# Substitutions in a minibinder against a Eubacteriales arginine repressor

The binder covered a largely helical surface of the arginine repressor from Eubacteriales, where a hydrophobic patch lay among charged and polar side chains. Nothing was assayed: all structures and effects on binding were model predictions.

Target sequence: MNELEKENVKSRRQKKILELIRRQPIKTQTMLKEYLGPEGIHVTQATLSRDIREMNLIKGVNGEGYIQSGIISKHQISHRLFVLFSMAVRAVEQSGNVVVITCEPGMAASVCSFIDELGWNEIVGTIAGNNTIFVITREGTSYQLAEQFRNISS

Starting binder, 88 residues: SAPLRASLRRYRERRRRNGLDGPEGALESAMFVLIARLIDLVAEKRRSGEIDAATAQELFDPLEQVASYMDDDDQDELARLRRALEAQ

Computed backbone of the complex, before any changes:
């Protein structure tokens, strides 16, 4: 399948997903796959998971099923960061080229692992204790990075 | 907690069986672990009386919304974890 055909198939699938979730509550990826079948669209759960991320679909509360957030791709990472950091991080301070992140008790290792996987270029390395993370920043970036962490966790 | 440890063990075993425990899946795995630990934290605060049931639900809701980006098996595991923690 050439690149134009792949993009057409993807575009049609994602448009249909939007139509389906707006028409009725779809609470699982399995349900979404089942609704797509009669439309002639047959996809794996892995493909749907990628679509959900790209389209910024989240589950609503109160039985709403999937809804589309107004923020896509880059902002999807930022949204997840905001929710997780606001719950896990107590404080952020800067000292030289080190950003010091204080976490809820026992959370530092998990928060630190998540930070490591974000792949931010400003970070040289990290180390975590029980409730404190030291983030070593590239020269000249610690203030900006500390502000980012503070904004995400407030 | 025992439910958290059991949940993480089942999660890691499923990722290994499905060949998803390599570097390409590391962000999803770190996110799952962080969400699971936050669920455990909220449940502990509820059990200790630090927060009431309404406040706990206000904290569980955004965690569930972040988890909605994950596949159904991961979401089911987190739901199983929460039920086990609330049954204590």
């Amino acid at each position: 399948m050439n690149e134009l055909e792949k993009e057409n198939v993807k575009s049609r699938r994602q448009k249909k997903i939007l139509e389906l979730i707006r028409r009725q509550p779809i609470k699982t990826q399995t349900m979404l796959k089942e609704y797509l079948g009669p439309e002639g669209i047959h996809v794996t759960q892995a493909t749907l998971s990628r679509d959900i991320r790209e389209m910024n679909l989240i589950k609503g509360v109160n039985g709403e099923g999937y809804i589309q957030s107004g923020i896509i791709s880059k902002h999807q990472i930022s949204h997840r960061l905001f929710v997780l950091f606001s719950m896990a991080v107590r404080a952020v301070e800067q000292s030289g080229n080190v950003v010091v992140i204080t976490c809820e008790p026992g959370m530092a290792a998990s928060v630190c692992s998540f930070i490591d996987e974000l792949g931010w270029n400003e970070i040289v390395g990290t180390i975590a204790g029980n409730n404190t993370i030291f983030v070593i920043t590239r020269e000249g970036t610690s203030y900006q990075l500390a502000e980012q962490f503070r904004n995400i966790s407030s | 907690s025992a439910p958290l440890r059991a949940s993480l063990r089942r999660y890691r075993e499923r990722r290994r069986r499905n060949g998803l425990d390599g570097p390409e899946g590391a962000l999803e795995s770190a996110m799952f672990v962080l969400i699971a630990r936050l669920i455990d934290l909220v449940a502990e605060k509820r059990r200790s009386g630090e927060i009431d049931a309404a406040t706990a639900q206000e904290l569980f809701d955004p965690l569930e919304q972040v988890a909605s980006y994950m596949d159904d098996d991961d979401q089911d595991e987190l739901a199983r974890l929460r039920r086990a923690l609330e049954a204590q």

Binder helix 2 lay across target L84, M107 and F114, while helix 3 met target R80, V83 and M87. Each mutant was built on and compared with the reference, the best design up to that point. Residues below belong to the binder unless assigned to the target.

## 1. Y69P

Y69, in the loop after helix 3, rested against target I58 and R80. Y69P was predicted to improve binding and was carried forward. Proline only grazed target R80, but V66 gained a backbone hydrogen bond to that arginine. A stiffer loop may have favored this arrangement.

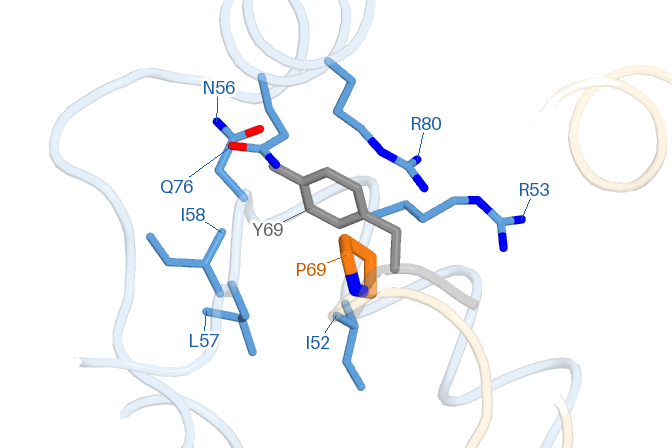
Y69P near target I58 and R80, with the old side chain gray, the new one orange and target residues blue. Only one of the repeated predictions is pictured each time, with dashes for its possible hydrogen bonds; the text goes by what most predictions agree on, which may be fewer bonds.

## 2. V66P

Besides its backbone hydrogen bond, V66 in helix 3 contacted target R80, V83 and L84. Predicted affinity declined with V66P. The binder shifted and proline held no stable contact, although L63 and Q65 formed backbone hydrogen bonds to target R80. Lacking an amide hydrogen, proline probably disturbed the helix as well as the packing.

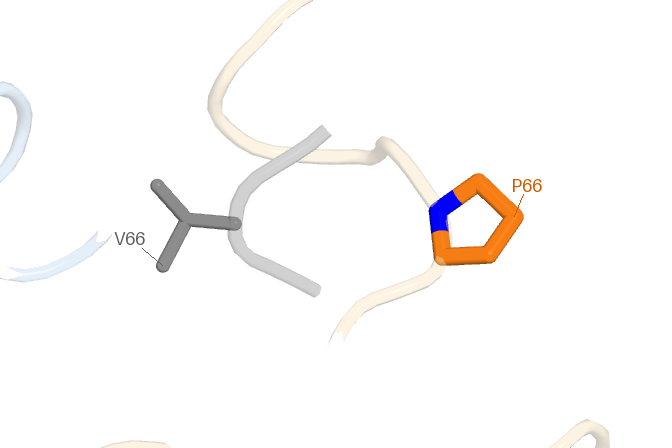
V66P, with the earlier binder superimposed on the new pose.

## 3. P69F and D71E

P69 grazed target R80, and its loop neighbor D71 had no persistent partner. Under P69F and D71E, modelled affinity moved downward. F69 met target I52, R53 and R80 and made backbone hydrogen bonds to target Q29 and S49, while E71 touched target Q45. However, K45 lost its salt bridge to target E104. That loss or a looser loop may have outweighed the additions, though neither substitution was isolated.

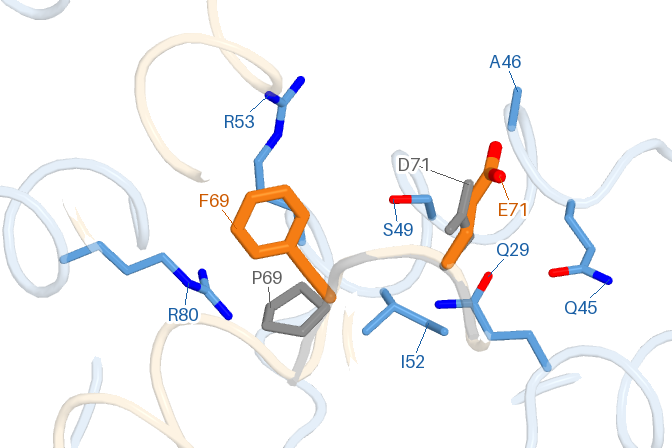
P69F and D71E among target Q29, Q45, S49, I52, R53 and R80.

## 4. L27E

L27 in helix 2 lay against target F114 and E117. Owing to L27E, the predicted complex weakened greatly. The binder could no longer be placed reliably. A carboxylate was probably ill suited to a site between an aromatic ring and another acid.

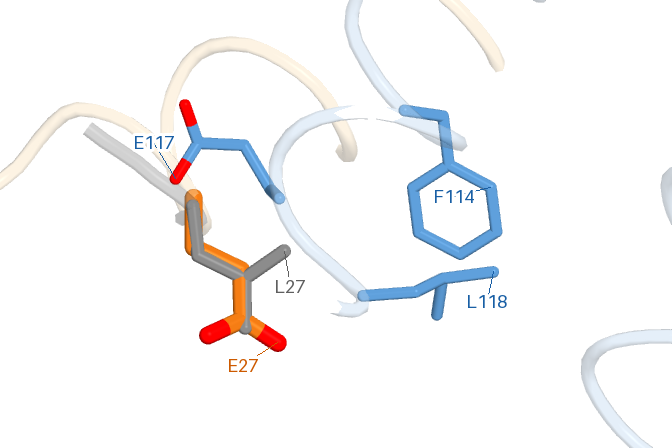
L27E beside target F114, E117 and L118.

## 5. Q65E

Q65 in helix 3 had no lasting contact with the target. In silico, Q65E raised affinity, and this mutant became the reference. E65 formed a hydrogen bond to target H79, plausibly because a carboxylate is a stronger acceptor than an amide.

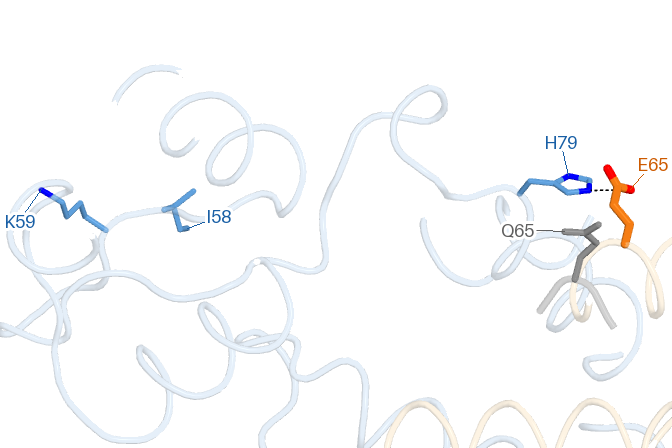
Q65E with target I58, K59 and H79.

## 6. A26L

A26 in helix 2 touched target E117. A26L was predicted to worsen binding. Leucine reached only the same glutamate, so the contacts did not explain the decline.

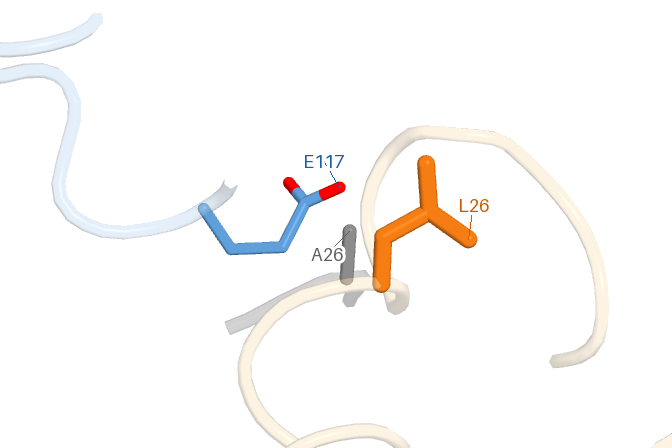
A26L next to target E117.

## 7. L38Q

L38 in helix 2 nestled among target L84, M87, A88 and M107. Computed affinity fell far below the reference with L38Q. No dependable binding arrangement emerged. This nonpolar pocket probably offered a buried amide little to replace its hydrogen bonds with water.

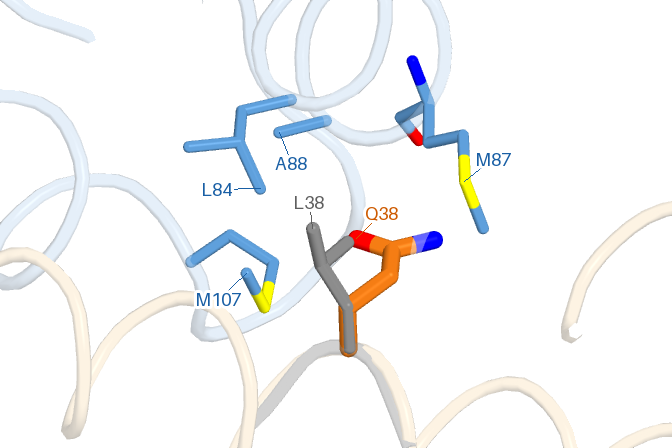
L38Q superimposed on the earlier pose, with target L84, M87, A88 and M107.

## 8. M31T

M31 in helix 2 spanned target R80 and F114. Under M31T, predicted affinity hardly moved, and the reference was retained. Threonine kept both partners. L34 gained contact with target V111, whereas A30 lost target F114 and V66 lost target L84, changes that may have roughly cancelled.

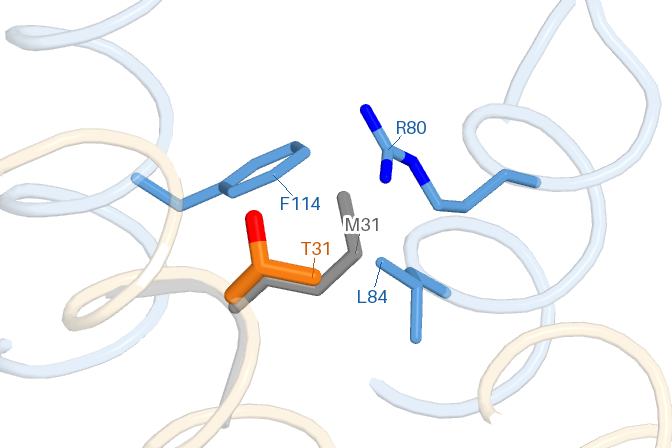
M31T with target R80, L84 and F114.

## 9. M31Y

The same methionine, between target R80 and F114, was changed to tyrosine. With M31Y, the modelled complex stayed about as strong as before, and methionine was kept. Y31 added target L84 to those partners, but V66 lost both that leucine and its backbone hydrogen bond to target R80. Position 31 appeared to tolerate quite different sizes.

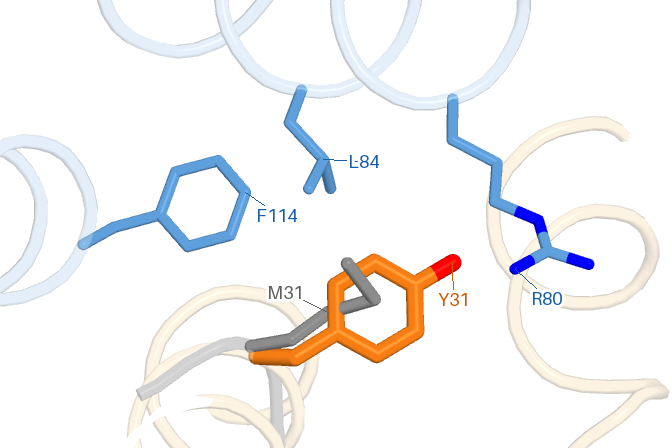
M31Y with target R80, L84 and F114.

## 10. E65S

E65 was hydrogen-bonded to target H79. In silico, E65S lowered affinity. The binder moved, and serine merely brushed the histidine. It was probably too short to keep the bond, supporting a role for glutamate's reach and charge.

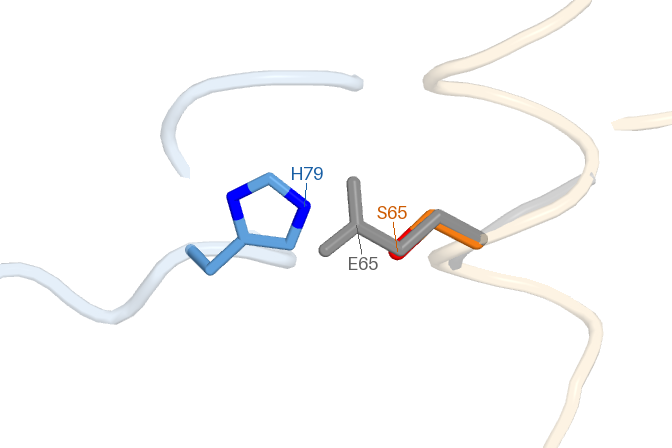
E65S beside target H79.

## 11. R37D and P62L

R37 in helix 2 touched target M107 and hydrogen-bonded to target S110, while P62 in helix 3 met target V83. Together, R37D and P62L were predicted to improve binding, and both entered the reference. In a shifted pose, D37 kept both interactions and also packed against target S110, and L62 remained on target V83. L34 gained target V111, and P69 settled against target R80. Removing a helical proline or shortening residue 37 may have improved the fit, but their contributions could not be separated.

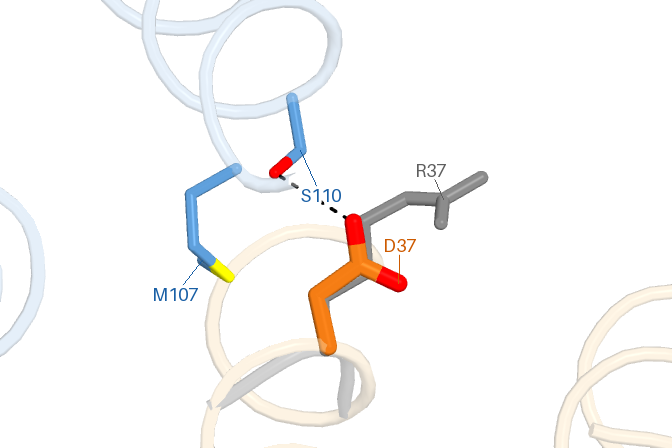
R37D near target M107 and S110, with the earlier binder superimposed on the new pose.

## 12. V66A

V66 still contacted target R80, V83 and L84. Predicted affinity for V66A fell below the reference. Alanine preserved the backbone hydrogen bond to target R80 but lost the packing, although I35 now reached target L84. Since alanine suits helices, the missing side-chain bulk was the likely cause.

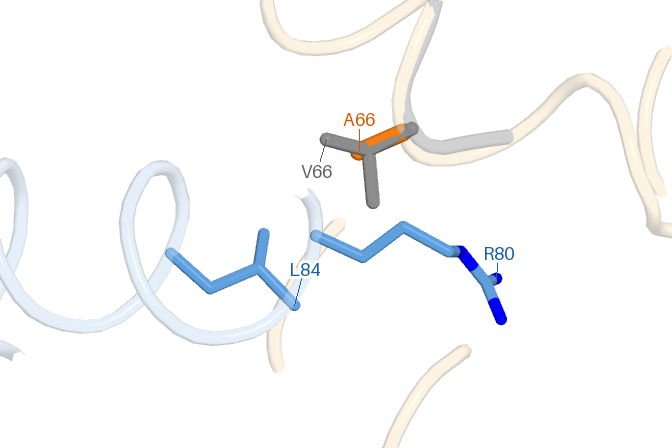
V66A near target R80 and L84, overlaid in the new pose.

## 13. A30Y

A30 in helix 2 sat against target F114 and E117. Under A30Y, modelled affinity dropped sharply. Tyrosine retained both partners and added target S113, but the binder was displaced. The ring probably needed more room than this close approach of helices allowed.

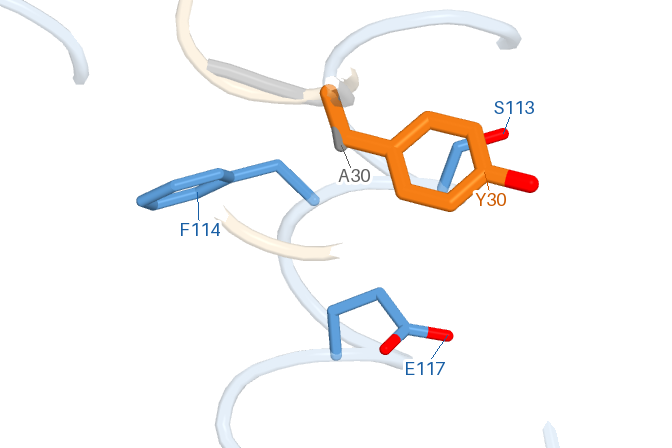
A30Y with target S113, F114 and E117, overlaid in the new pose.

## 14. L34I

L34 in helix 2 fitted among target L84, S110, V111 and F114. Owing to L34I, the predicted complex weakened. The pose changed, and isoleucine lost target S110 while keeping the others. Because the two residues are isomers, shape seemed to matter beyond hydrophobicity.

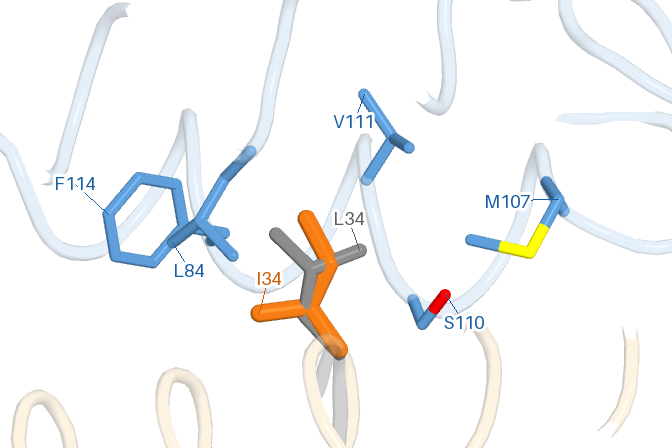
L34I with target L84, S110, V111 and F114, overlaid in the new pose.

## 15. D71L

Loop residue D71 now skimmed target Q29, Q45 and S49. In silico, D71L lowered affinity greatly. The binder shifted, and leucine found no stable partner. Such light contacts hardly explained so large an effect, although aspartate may have supported the loop's shape in these polar surroundings.

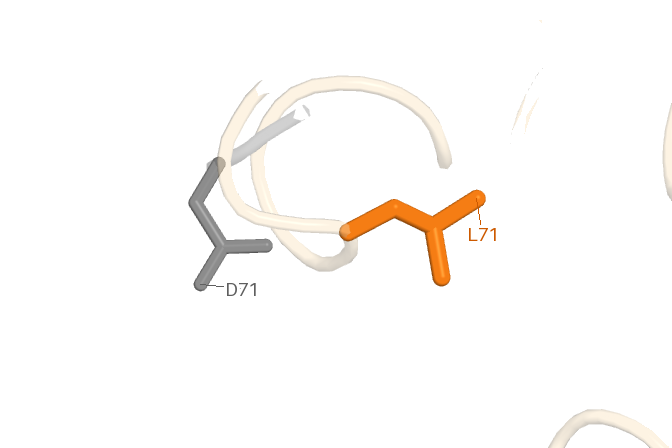
D71L, with the earlier binder superimposed on the new pose.

## 16. A26R and A30D

Both alanines touched target E117, and A30 also met target F114. A26R with A30D was predicted to worsen binding severely. R26 stayed against target E117. D30 contacted target F114 and hydrogen-bonded to target S113, but brought its negative charge close to target E117. The binder moved, and E28 gained a salt bridge to target K15. Repulsion or crowding plausibly outweighed the new bonds, though neither substitution could be blamed alone.

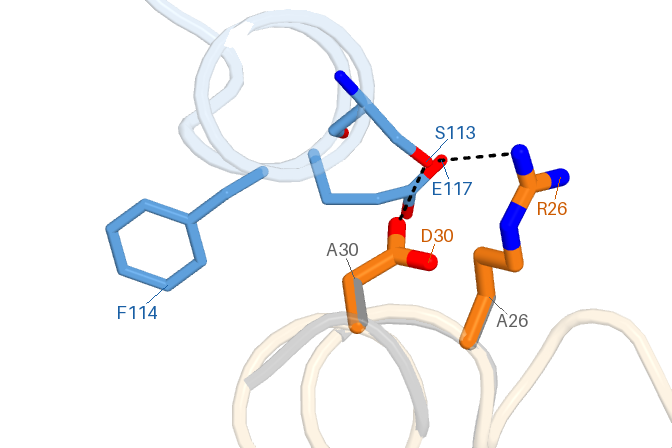
A26R and A30D with target S113, F114 and E117, overlaid in the new pose.

## 17. M31V and V66Q

M31 contacted target R80 and F114, and V66 contacted target R80, V83 and L84. Computed affinity declined with M31V and V66Q. V31 lost target R80, while Q66 lost target L84 but kept the backbone hydrogen bond. The earlier single mutants made position 66 the likelier cause, without proving it.

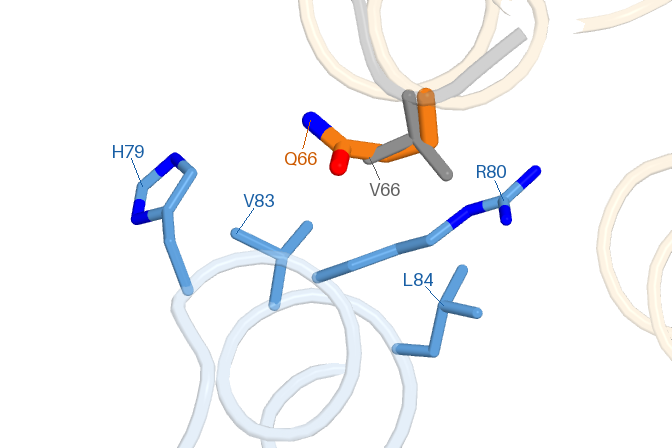
V66Q with target H79, R80, V83 and L84, overlaid in the new pose.

## Final design and target preferences

The best design was mutant 11, which carried R37D, P62L, Q65E and Y69P. It was predicted to bind far better than the start, with a confidently modelled interface.

Final sequence: SAPLRASLRRYRERRRRNGLDGPEGALESAMFVLIADLIDLVAEKRRSGEIDAATAQELFDLLEEVASPMDDDDQDELARLRRALEAQ

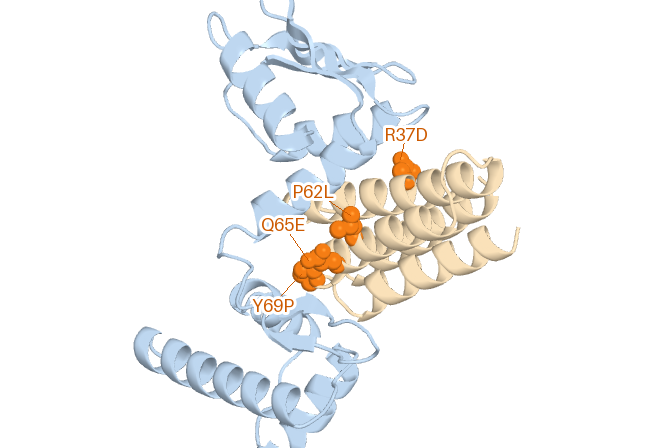
The final complex, with the target pale blue, the binder pale orange and side chains that differ from the start as orange spheres.

The predictions favored a nonpolar core: L27 against target F114, L34 and L38 around target L84, and V66 on target R80, V83 and L84. Polar replacements at 27 and 38 were especially costly, and even isoleucine at 34 or alanine at 66 fell short. Small alanines were preferred at 26 and 30 beside target E117, whereas position 31 accepted threonine or tyrosine.

Around this core, the predictions favored glutamate at 65 facing target H79, proline at 69, aspartate at 71, and D37 and L62 as a pair. K45 and D72 kept polar links to target E104 and T30, respectively, but were never varied. The changes to avoid, on this computed evidence, were polar groups in the core, bulk or negative charge near target E117, proline at helical position 66 and leucine at loop position 71.